# Reading an antibody interface on RNA polymerase subunit delta

A tyrosine near the start of a helix marks this site, offering an aromatic ring amid hydrophobic and acidic side chains. It belongs to our target, the HTH HARE-type domain of the probable DNA-directed RNA polymerase subunit delta from Macrococcus caseolyticus. All structures and outcomes here are model predictions, and experiments might show something different.

Target sequence: NSFIDLAYMALSEKGKEVNLYELIDEFKAIGNYSDEEVETRVVQFYTDLNTDGRFLSTGEYMWGLRDW

Starting antibody Fv: VH: QVQLVESGGGVVRPGRSLRLSCAASGFTFLEYYMNWVRQAPGKGLEWVAYINPKSDSIYYRDSVKGRFTISRDDSKNTLYLQMNSLRTEDTAVYYCARAAFLIGSGLQFTTSLDVWGLGTTVTVSS VL: DIVMTQSPLSLSVTPGEPASISCRSSQSVLDETGANSLDWYLQKPGHSPQLLIYLASERFSGVPDRFSGSGSGTEYTLKISRVEAEDVGVYYCMQTFREPYTFGQGTKLEIK

In silico complex, binder last:
């Protein structure tokens, strides 16, 4: 699954805002991604967070869901 | 080529308003945080405000909060700064700046001002 | 607000010699991952600022390798190994750890 879909699921499960680094760490653990794999995908993921209407930035690198 | 061009500066009396514009080209404007940074004559740089792509995360320095409004029109690739109740201490060159997401060693991240406009001059005097 | 204090405020250097500029923050700008949210910018005379260094030590694209940054927490240094004529201008550190984002007061570099 895409990082943006994993982020939606993770935030929904946690029910609270989460730091970007914490989201990335969770994706690495779930999907067994290497640092190199993350590096190739993270710019697009950050772009998706900032353009997808489901997400709201609640501070520098802090993310939650808009419908909370 | 990536370019930012500010306009709308001028000379006004205290208490009046001005609206600054920043025309963006050469990149996908709607994907980026945008910032205003100002520089008073002979002085250093001072961050003023930022706005995220969705316009739902906005911050101002305390000295302009309530008087200035940052906004964007993604259909026109344009950033705005509405400046109301201007004071003499608002006199400065105003720069717009793009914030880029940058990756460092060890998968560390930052958002840094990688592209700056030429600036537009605002003078508030009586 | 996080106060950024630069020293020296003015620096006069013989061409080809090194230069060093320090930046101190009133509180740590090191995040929980160990990332230093500290940028260095150069404003050449008559020009807009330009990014030199991000994450305290990473050179931005196109910046010559004679520029290097170091430091952590509250103490940061920008070094120019061999100053050239085009390095003249005012250098600013900037923290992006916490809003409001703040710059140091600037260090003017001149050639002797």
């Amino acid at each position: 699954n895409s990082f943006i879909d994993l982020a939606y699921m993770a935030l929904s499960e946690k029910g609270k805002e989460v730091n970007l680094y914490e989201l990335i760490d969770e994706f690495k653990a779930i999907g067994n991604y290497s640092d190199e794999e993350v590096e190739t995908r993270v710019v697009q993921f950050y772009t998706d967070l900032n353009t997808d209407g489901r997400f709201l930035s609640t501070g520098e690198y802090m993310w939650g869901l808009r419908d909370w | 080529q990536v370019q930012l061009v500010e306009s709308g500066g001028g000379v006004v009396r205290p208490g009046r308003s001005l609206r600054l514009s920043c025309a963006a080209s050469g990149f996908t404007f709607l994907e980026y945080y945008m910032n205003w940074v100002r520089q008073a004559p002979g002085k250093g740089l001072e961050w003023v405000a930022y706005i995220n792509p969705k316009s739902d995360s906005i911050y101002y320095r305390d000295s302009v909060k309530g008087r200035f409004t940052i906004s964007r029109d993604d259909s026109k690739n344009t950033l705005y700064l509405q400046m109301n109740s201007l004071r003499t201490e608002d006199t400065a060159v105003y720069y717009c700046a793009r914030a880029a997401f940058l990756i460092g060693s060890g998968l560390q991240f930052t958002t840094s001002l990688d592209v700056w406009g030429l600036g537009t001059t605002v003078t508030v005097s009586s | 607000d996080i106060v950024m204090t630069q020293s020296p405020l003015s620096l006069s250097v013989t061409p080809g010699e090194p230069a060093s500029i320090s930046c101190r923050s009133s509180q740590s700008v090191l995040d929980e991952t160990g990332a230093n949210s500290l940028d260095w910018y150069l404003q050449k005379p008559g020009h807009s600022p330009q990014l030199l260094i991000y994450l305290a030590s990473e050179r931005f694209s196109g910046v010559p390798d004679r520029f290097s940054g170091s430091g952590s927490g509250t103490e940061y240094t920008l070094k120019i190994s061999r100053v050239e004529a085009e390095d003249v201008g005012v250098y600013y550190c900037m923290q992006t750890f916490r809003e409001p984002y703040t710059f140091g007061q600037g260090t003017k570099l001149e050639i002797k």

Binder residues are marked HC (heavy chain) or LC (light chain), and unmarked residues are the target's. Numbering is sequential along each chain, not by an antibody scheme. Each design is compared with the template, the best design so far.

## LC Thr96 to His and LC Glu99 to Tyr

Problem: In CDR-L3, LC Thr96 grazes Glu60, and LC Glu99 sits near that like charge. Will His and Tyr, respectively, let the binder engage the target more strongly?

Solution: No, about as strongly, the model predicts. Both new residues only brush Glu60, so the repulsion removed was probably minor.

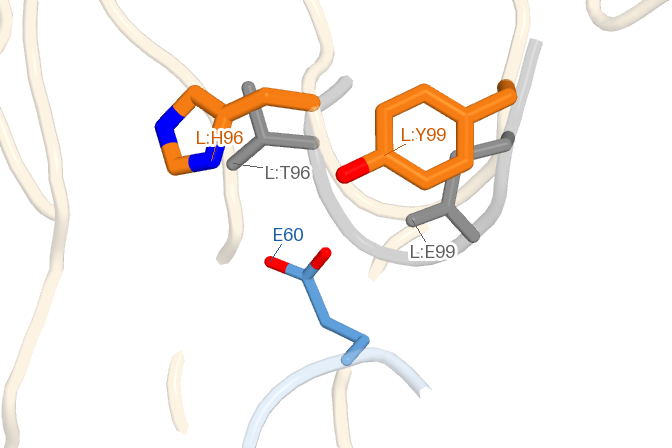
LC Thr96 to His and LC Glu99 to Tyr, with old side chains gray, new ones orange and target Glu60 blue. The close-ups each come from a single predicted structure, whose polar contacts are dashed; a bond that most other predictions lack is treated as absent in the text.

## HC Gln108 to Met

Problem: HC Gln108 in CDR-H3 lightly touches Tyr21. Would Met likely compromise the binder's hold?

Solution: Yes, the predicted hold is far weaker. The complex cannot be modelled with confidence, so contacts offer no explanation.

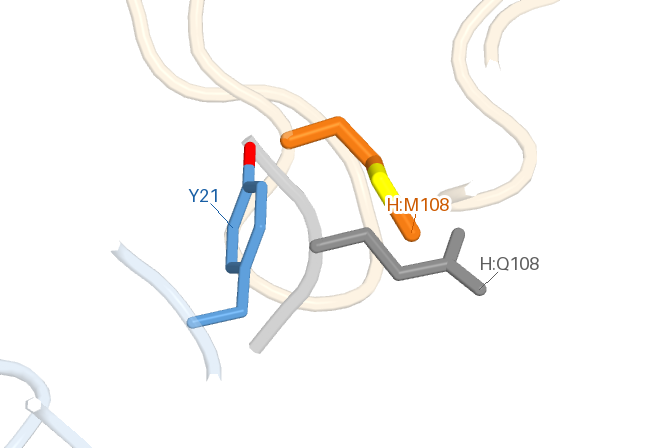
HC Gln108 to Met beside target Tyr21.

## HC Asp56 to Glu

Problem: HC Asp56 in CDR-H2 rests against Leu56 and forms a salt bridge with Arg66. Would the Glu variant be a stronger or a weaker candidate?

Solution: Neither; it seems equivalent in the model. The longer acid keeps both contacts, which probably explains the tie.

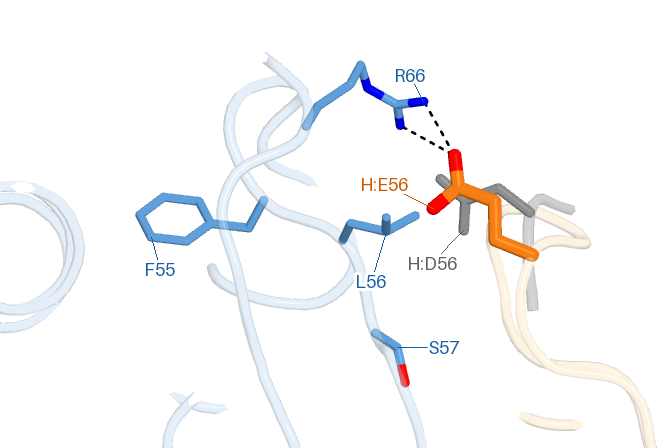
HC Asp56 to Glu near target Leu56 and Arg66.

## HC Asp56 to Tyr and HC Ile103 to Val

Problem: HC Asp56 pairs with Arg66, while HC Ile103 in CDR-H3 lies against Glu39, Val42 and Val43. Does the antibody bind better with Tyr and Val, respectively?

Solution: No, predicted binding is worse. HC Tyr56 contacts Leu56 and hydrogen bonds to the Ser57 backbone but loses the salt bridge, while HC Val103 keeps only Val42. Either loss could be responsible.

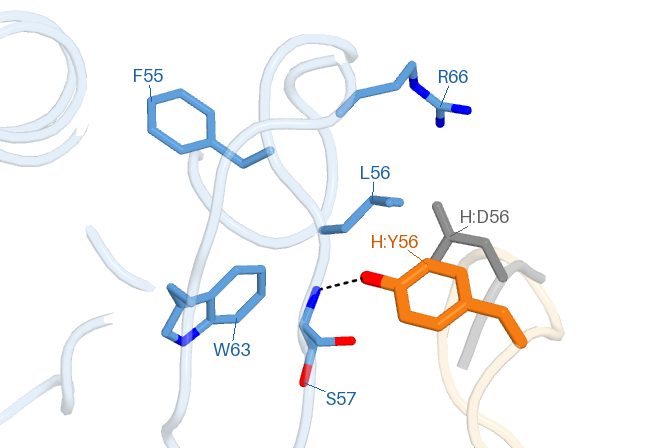
HC Asp56 to Tyr near target Leu56, Ser57 and Arg66.

## LC Thr33 to Tyr

Problem: LC Thr33 in CDR-L1 leans on Tyr21. Will Tyr let the binder engage more strongly?

Solution: Yes, more strongly, by prediction, and this design becomes the template. LC Tyr33 keeps Tyr21 and also reaches Asn19, so the broad ring plausibly covers surface that threonine leaves open.

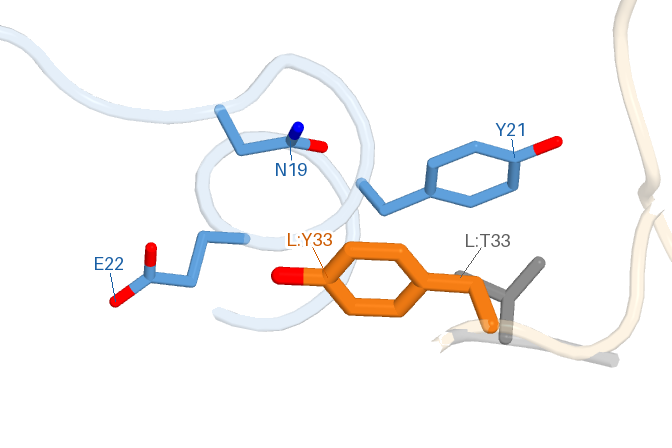
LC Thr33 to Tyr beside target Asn19, Tyr21 and Glu22.

## HC Asp56 to Met

Problem: HC Asp56 still meets Leu56 and Arg66. Would Met likely compromise the hold?

Solution: Yes, the model expects a weaker hold. HC Met56 retains Leu56 but cannot form a salt bridge, suggesting that hydrophobic contact does not make up for the charge.

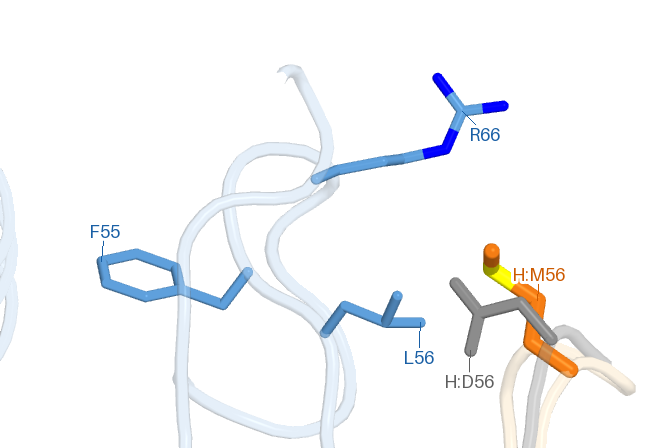
HC Asp56 to Met near target Leu56 and Arg66.

## HC Asp56 to Glu, alongside LC Tyr33

Problem: On this template, would exchanging HC Asp56, the partner of Leu56 and Arg66, for Glu make a stronger or a weaker candidate?

Solution: Neither; the two are computed to be about equivalent. The packing and salt bridge both survive, so charge appears to matter more than length.

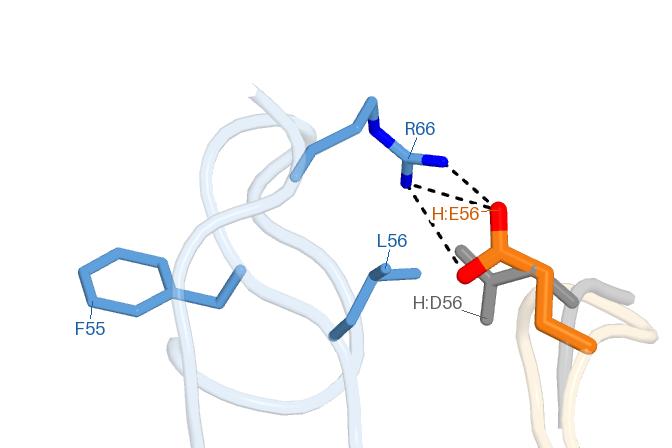
HC Asp56 to Glu with target Phe55, Leu56 and Arg66.

## HC Ser57 to Val

Problem: HC Ser57 in CDR-H2 just brushes the target's own Ser57, on a strand. Does the antibody bind better with Val?

Solution: Yes, slightly better in the prediction, and the substitution joins the template. HC Val57 hardly touches the target either. Elsewhere, HC Phe101 and HC Thr111 gain contacts with Tyr61 while LC Arg98 loses a salt bridge to Glu60, so the effect may be indirect.

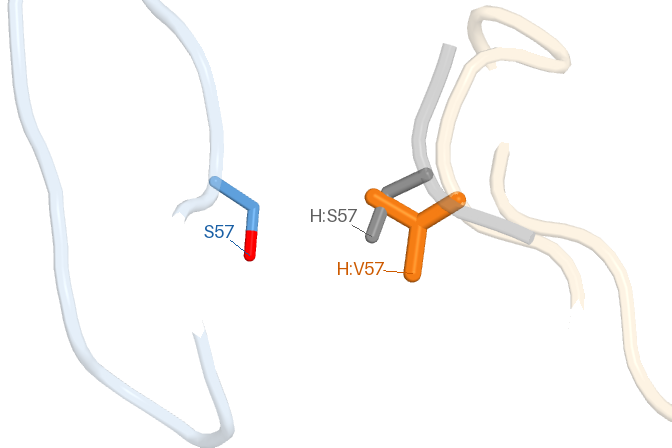
HC Ser57 to Val opposite target Ser57.

## HC Tyr33 to Trp and HC Thr110 to Ser

Problem: HC Tyr33 in CDR-H1 hydrogen bonds to Asn50, and HC Thr110 in CDR-H3 skims Tyr61. Will Trp and Ser, respectively, let the binder engage more strongly?

Solution: Yes, stronger engagement is predicted, and both enter the template. HC Trp33 keeps the Asn50 bond and spreads onto Gly59 and Glu60. HC Ser110 still skims Tyr61, but its neighbours gain hydrogen bonds to Tyr61 and Glu60. The larger ring, a resettled loop or both could be helping.

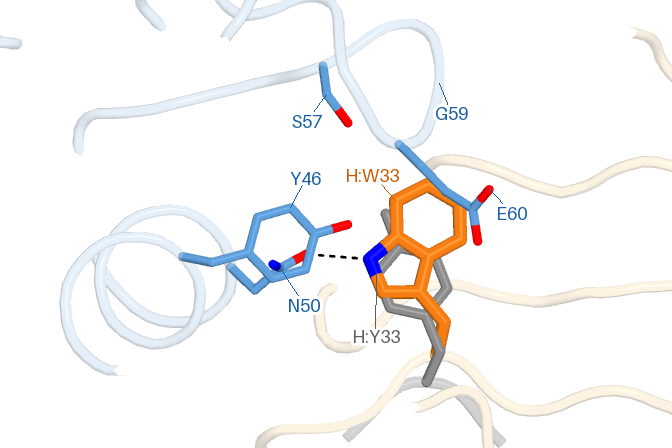
HC Tyr33 to Trp near target Asn50, Gly59 and Glu60.

## HC Phe109 to Val

Problem: HC Phe109 in CDR-H3 nestles among Leu20, Tyr21, Ile24, Val42 and Tyr61, its backbone hydrogen bonding to both tyrosines. Would Val likely compromise the hold?

Solution: Yes, severely, according to the model. HC Val109 stays against the tyrosines but loses Leu20, Ile24, Val42 and the bond to Tyr61. It probably leaves a hydrophobic pocket underfilled.

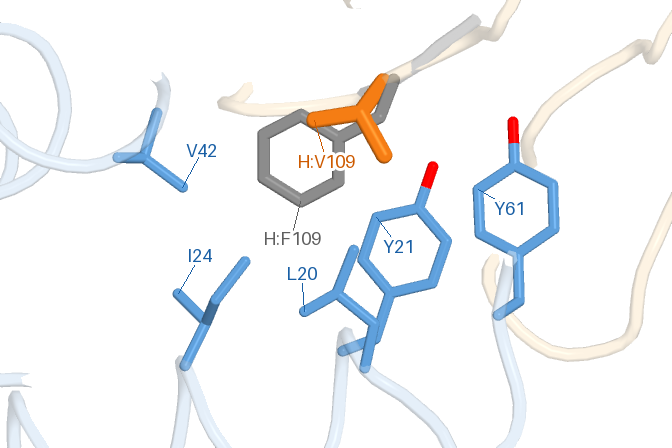
HC Phe109 to Val among target Leu20, Tyr21, Ile24, Val42 and Tyr61.

## HC Leu107 to Lys and HC Thr111 to Tyr

Problem: In CDR-H3, HC Leu107 lies across Asp35, Val38 and Glu39, and HC Thr111 hydrogen bonds to Glu60. Would Lys and Tyr, respectively, make a stronger or a weaker candidate?

Solution: Far weaker, it seems from the prediction. HC Lys107 forms salt bridges with Asp35 and Glu39 but leaves Val38. HC Tyr111 trades Glu60 for Tyr46 and Tyr61, and HC Trp33 comes away from Gly59 and Glu60. Exposed salt bridges may repay little of this disruption, though neither substitution can be blamed alone.

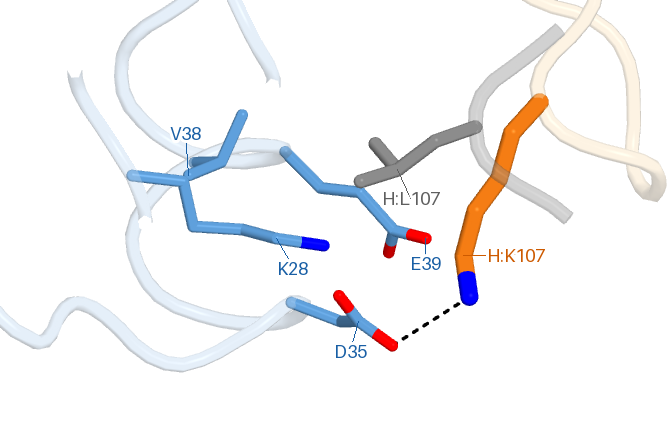
HC Leu107 to Lys near target Asp35, Val38 and Glu39.

## HC Ala99 to Tyr

Problem: HC Ala99 in CDR-H3 has no lasting contact with the target. Does the antibody bind better with Tyr?

Solution: No, modelled binding is about the same. The ring finds no consistent partner either, so its bulk apparently goes unused.

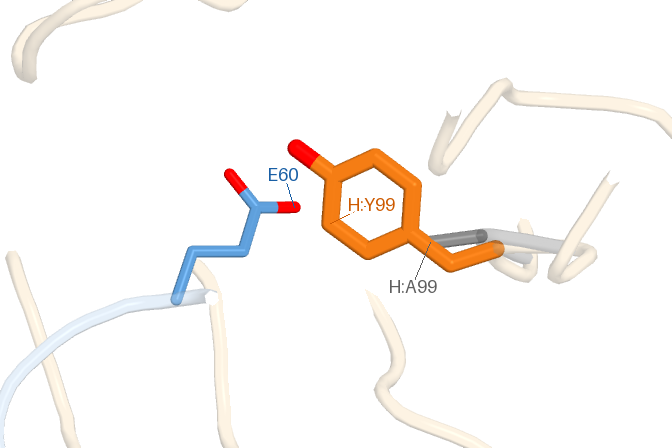
HC Ala99 to Tyr, shown with target Glu60.

## HC Phe109 to Ile

Problem: HC Phe109 sits among Leu20, Tyr21, Ile24, Val42 and Tyr61. Will Ile let the binder engage more strongly?

Solution: No, far less strongly, the model predicts. HC Ile109 keeps Leu20, both tyrosines and both backbone bonds, yet misses Ile24 and Val42. As with Val, hydrophobicity seems insufficient without the ring's reach and shape.

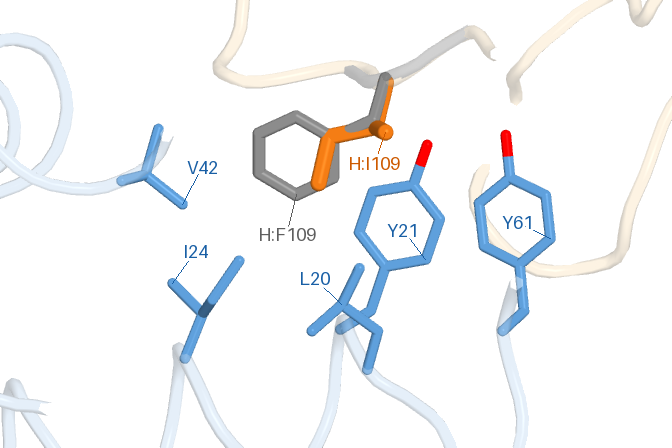
HC Phe109 to Ile among target Leu20, Tyr21, Ile24, Val42 and Tyr61.

## HC Ile103 to Val and LC Ser37 to Leu

Problem: HC Ile103 covers Glu39, Val42 and Val43, while LC Ser37 in CDR-L1 has no regular target partner. Would Val and Leu, respectively, likely compromise the hold?

Solution: Unlikely; the predicted hold stays about the same. HC Val103 only grazes those residues, and LC Leu37 remains unengaged. That packing may be dispensable, unless the LC substitution compensates indirectly.

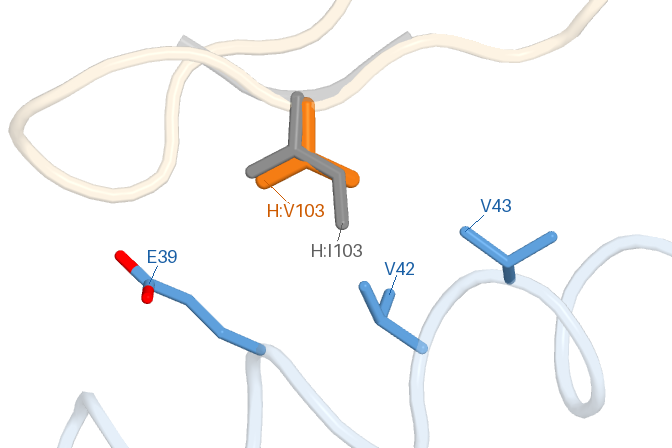
HC Ile103 to Val near target Glu39, Val42 and Val43.

## HC Lys54 to Gln

Problem: HC Lys54 in CDR-H2 hydrogen bonds to the backbones of Leu49, Asp52 and Phe55, close to the positive Arg66. Would the Gln variant be a stronger or a weaker candidate?

Solution: Neither; it looks equivalent in the model. HC Gln54 bonds instead to Arg66 and the Asn50 backbone. These bonds and the relief of repulsion may offset what is lost.

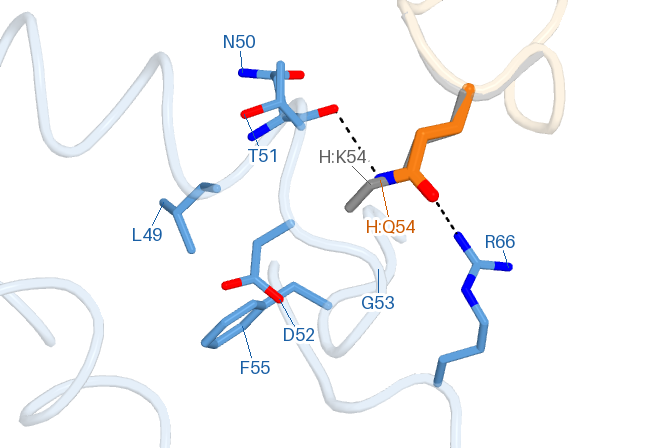
HC Lys54 to Gln near target Leu49, Asn50, Asp52, Phe55 and Arg66.

## HC Asp56 to Arg

Problem: In the current template, HC Asp56 only lightly touches Leu56 and Arg66. Does the antibody bind better with Arg?

Solution: No, it is expected to bind worse. HC Arg56 settles against Leu56 but brings a positive charge near Arg66, so repulsion is a likely cause.

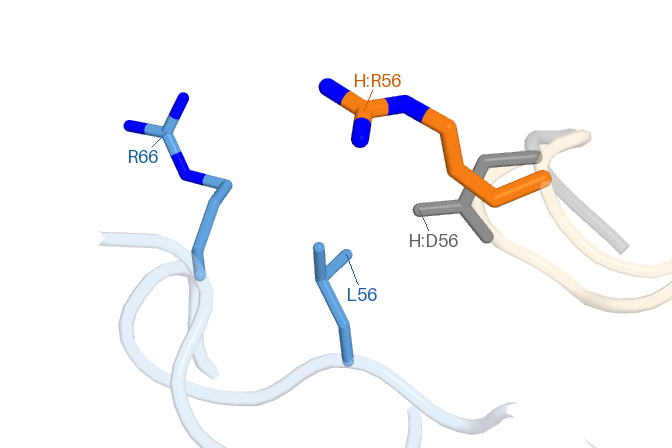
HC Asp56 to Arg beside target Leu56 and Arg66.

## HC Ile103 to Val and LC Asp31 to Phe

Problem: HC Ile103 contacts Glu39, Val42 and Val43, and LC Asp31 in CDR-L1 skirts Tyr21. Will Val and Phe, respectively, let the binder engage more strongly?

Solution: No, less strongly, by prediction. HC Val103 loosens its contacts, and LC Phe31 reaches Asn19 and Tyr21 while LC Tyr33 loses Asn19. Since HC Val103 is tolerated alongside LC Leu37, competition between the two rings is plausible, though unproven.

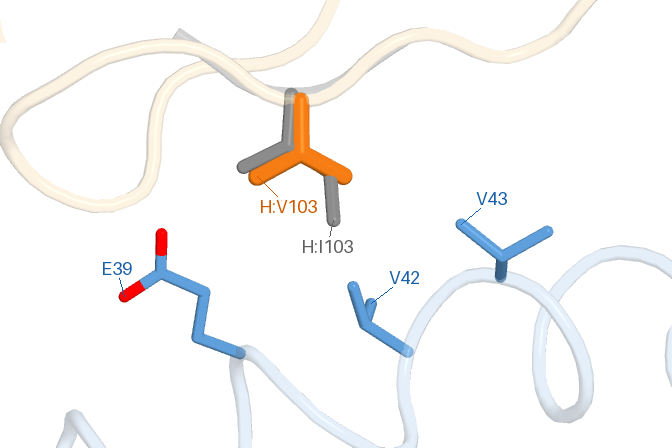
HC Ile103 to Val with target Glu39, Val42 and Val43.

## HC Trp33 to Thr and HC Leu107 to Val

Problem: HC Trp33 engages Asn50, Gly59 and Glu60, and HC Leu107 spans Asp35, Val38 and Glu39. Would Thr and Val, respectively, likely compromise the hold?

Solution: Unlikely; the computed hold is about unchanged, and the template stands. HC Thr33 makes no persistent contact, and HC Val107 loses Val38. New packing elsewhere, against Leu56, Ser57 and Tyr61, may compensate.

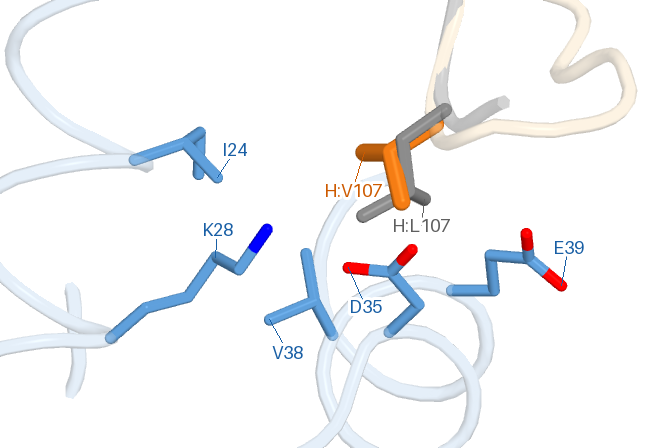
HC Leu107 to Val near target Asp35, Val38 and Glu39.

## What this target wants from a binder

The best design carries LC Thr33 to Tyr, HC Ser57 to Val, HC Tyr33 to Trp and HC Thr110 to Ser. It is predicted to bind far better than the start, with a confidently modelled interface.

Final sequence: VH: QVQLVESGGGVVRPGRSLRLSCAASGFTFLEYWMNWVRQAPGKGLEWVAYINPKSDVIYYRDSVKGRFTISRDDSKNTLYLQMNSLRTEDTAVYYCARAAFLIGSGLQFSTSLDVWGLGTTVTVSS VL: DIVMTQSPLSLSVTPGEPASISCRSSQSVLDEYGANSLDWYLQKPGHSPQLLIYLASERFSGVPDRFSGSGSGTEYTLKISRVEAEDVGVYYCMQTFREPYTFGQGTKLEIK

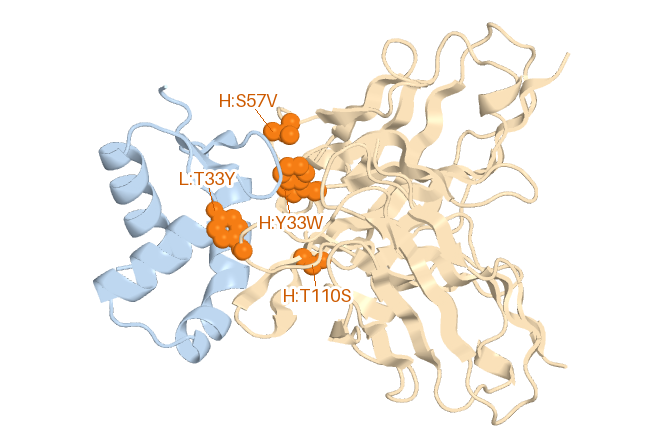
The final complex, with the target pale blue, the binder pale orange and side chains that differ from the start as orange spheres.

The predictions favor Phe at HC position 109, reaching Ile24 and Val42 in the pocket beside Tyr21. HC Phe101, HC Ile103 and HC Leu107 cover the adjoining helical surface, though none is tested alone. At the edges, the preferences are Tyr at LC position 33, against Asn19 and Tyr21, and Asp or Glu at HC position 56, near Arg66. HC Trp33 and HC Ser110 are favored as a pair, although the Trp does not appear essential, and HC Val57 adds a little. HC position 54 accepts Lys or Gln, both able to donate hydrogen bonds to the target's backbone.

The predictions argue against smaller branched residues at HC position 109, Met in place of HC Gln108, and neutral or positive residues at HC position 56. They also disfavor pairing HC Lys107 with HC Tyr111, or HC Val103 with LC Phe31, where new contacts come at the expense of existing ones.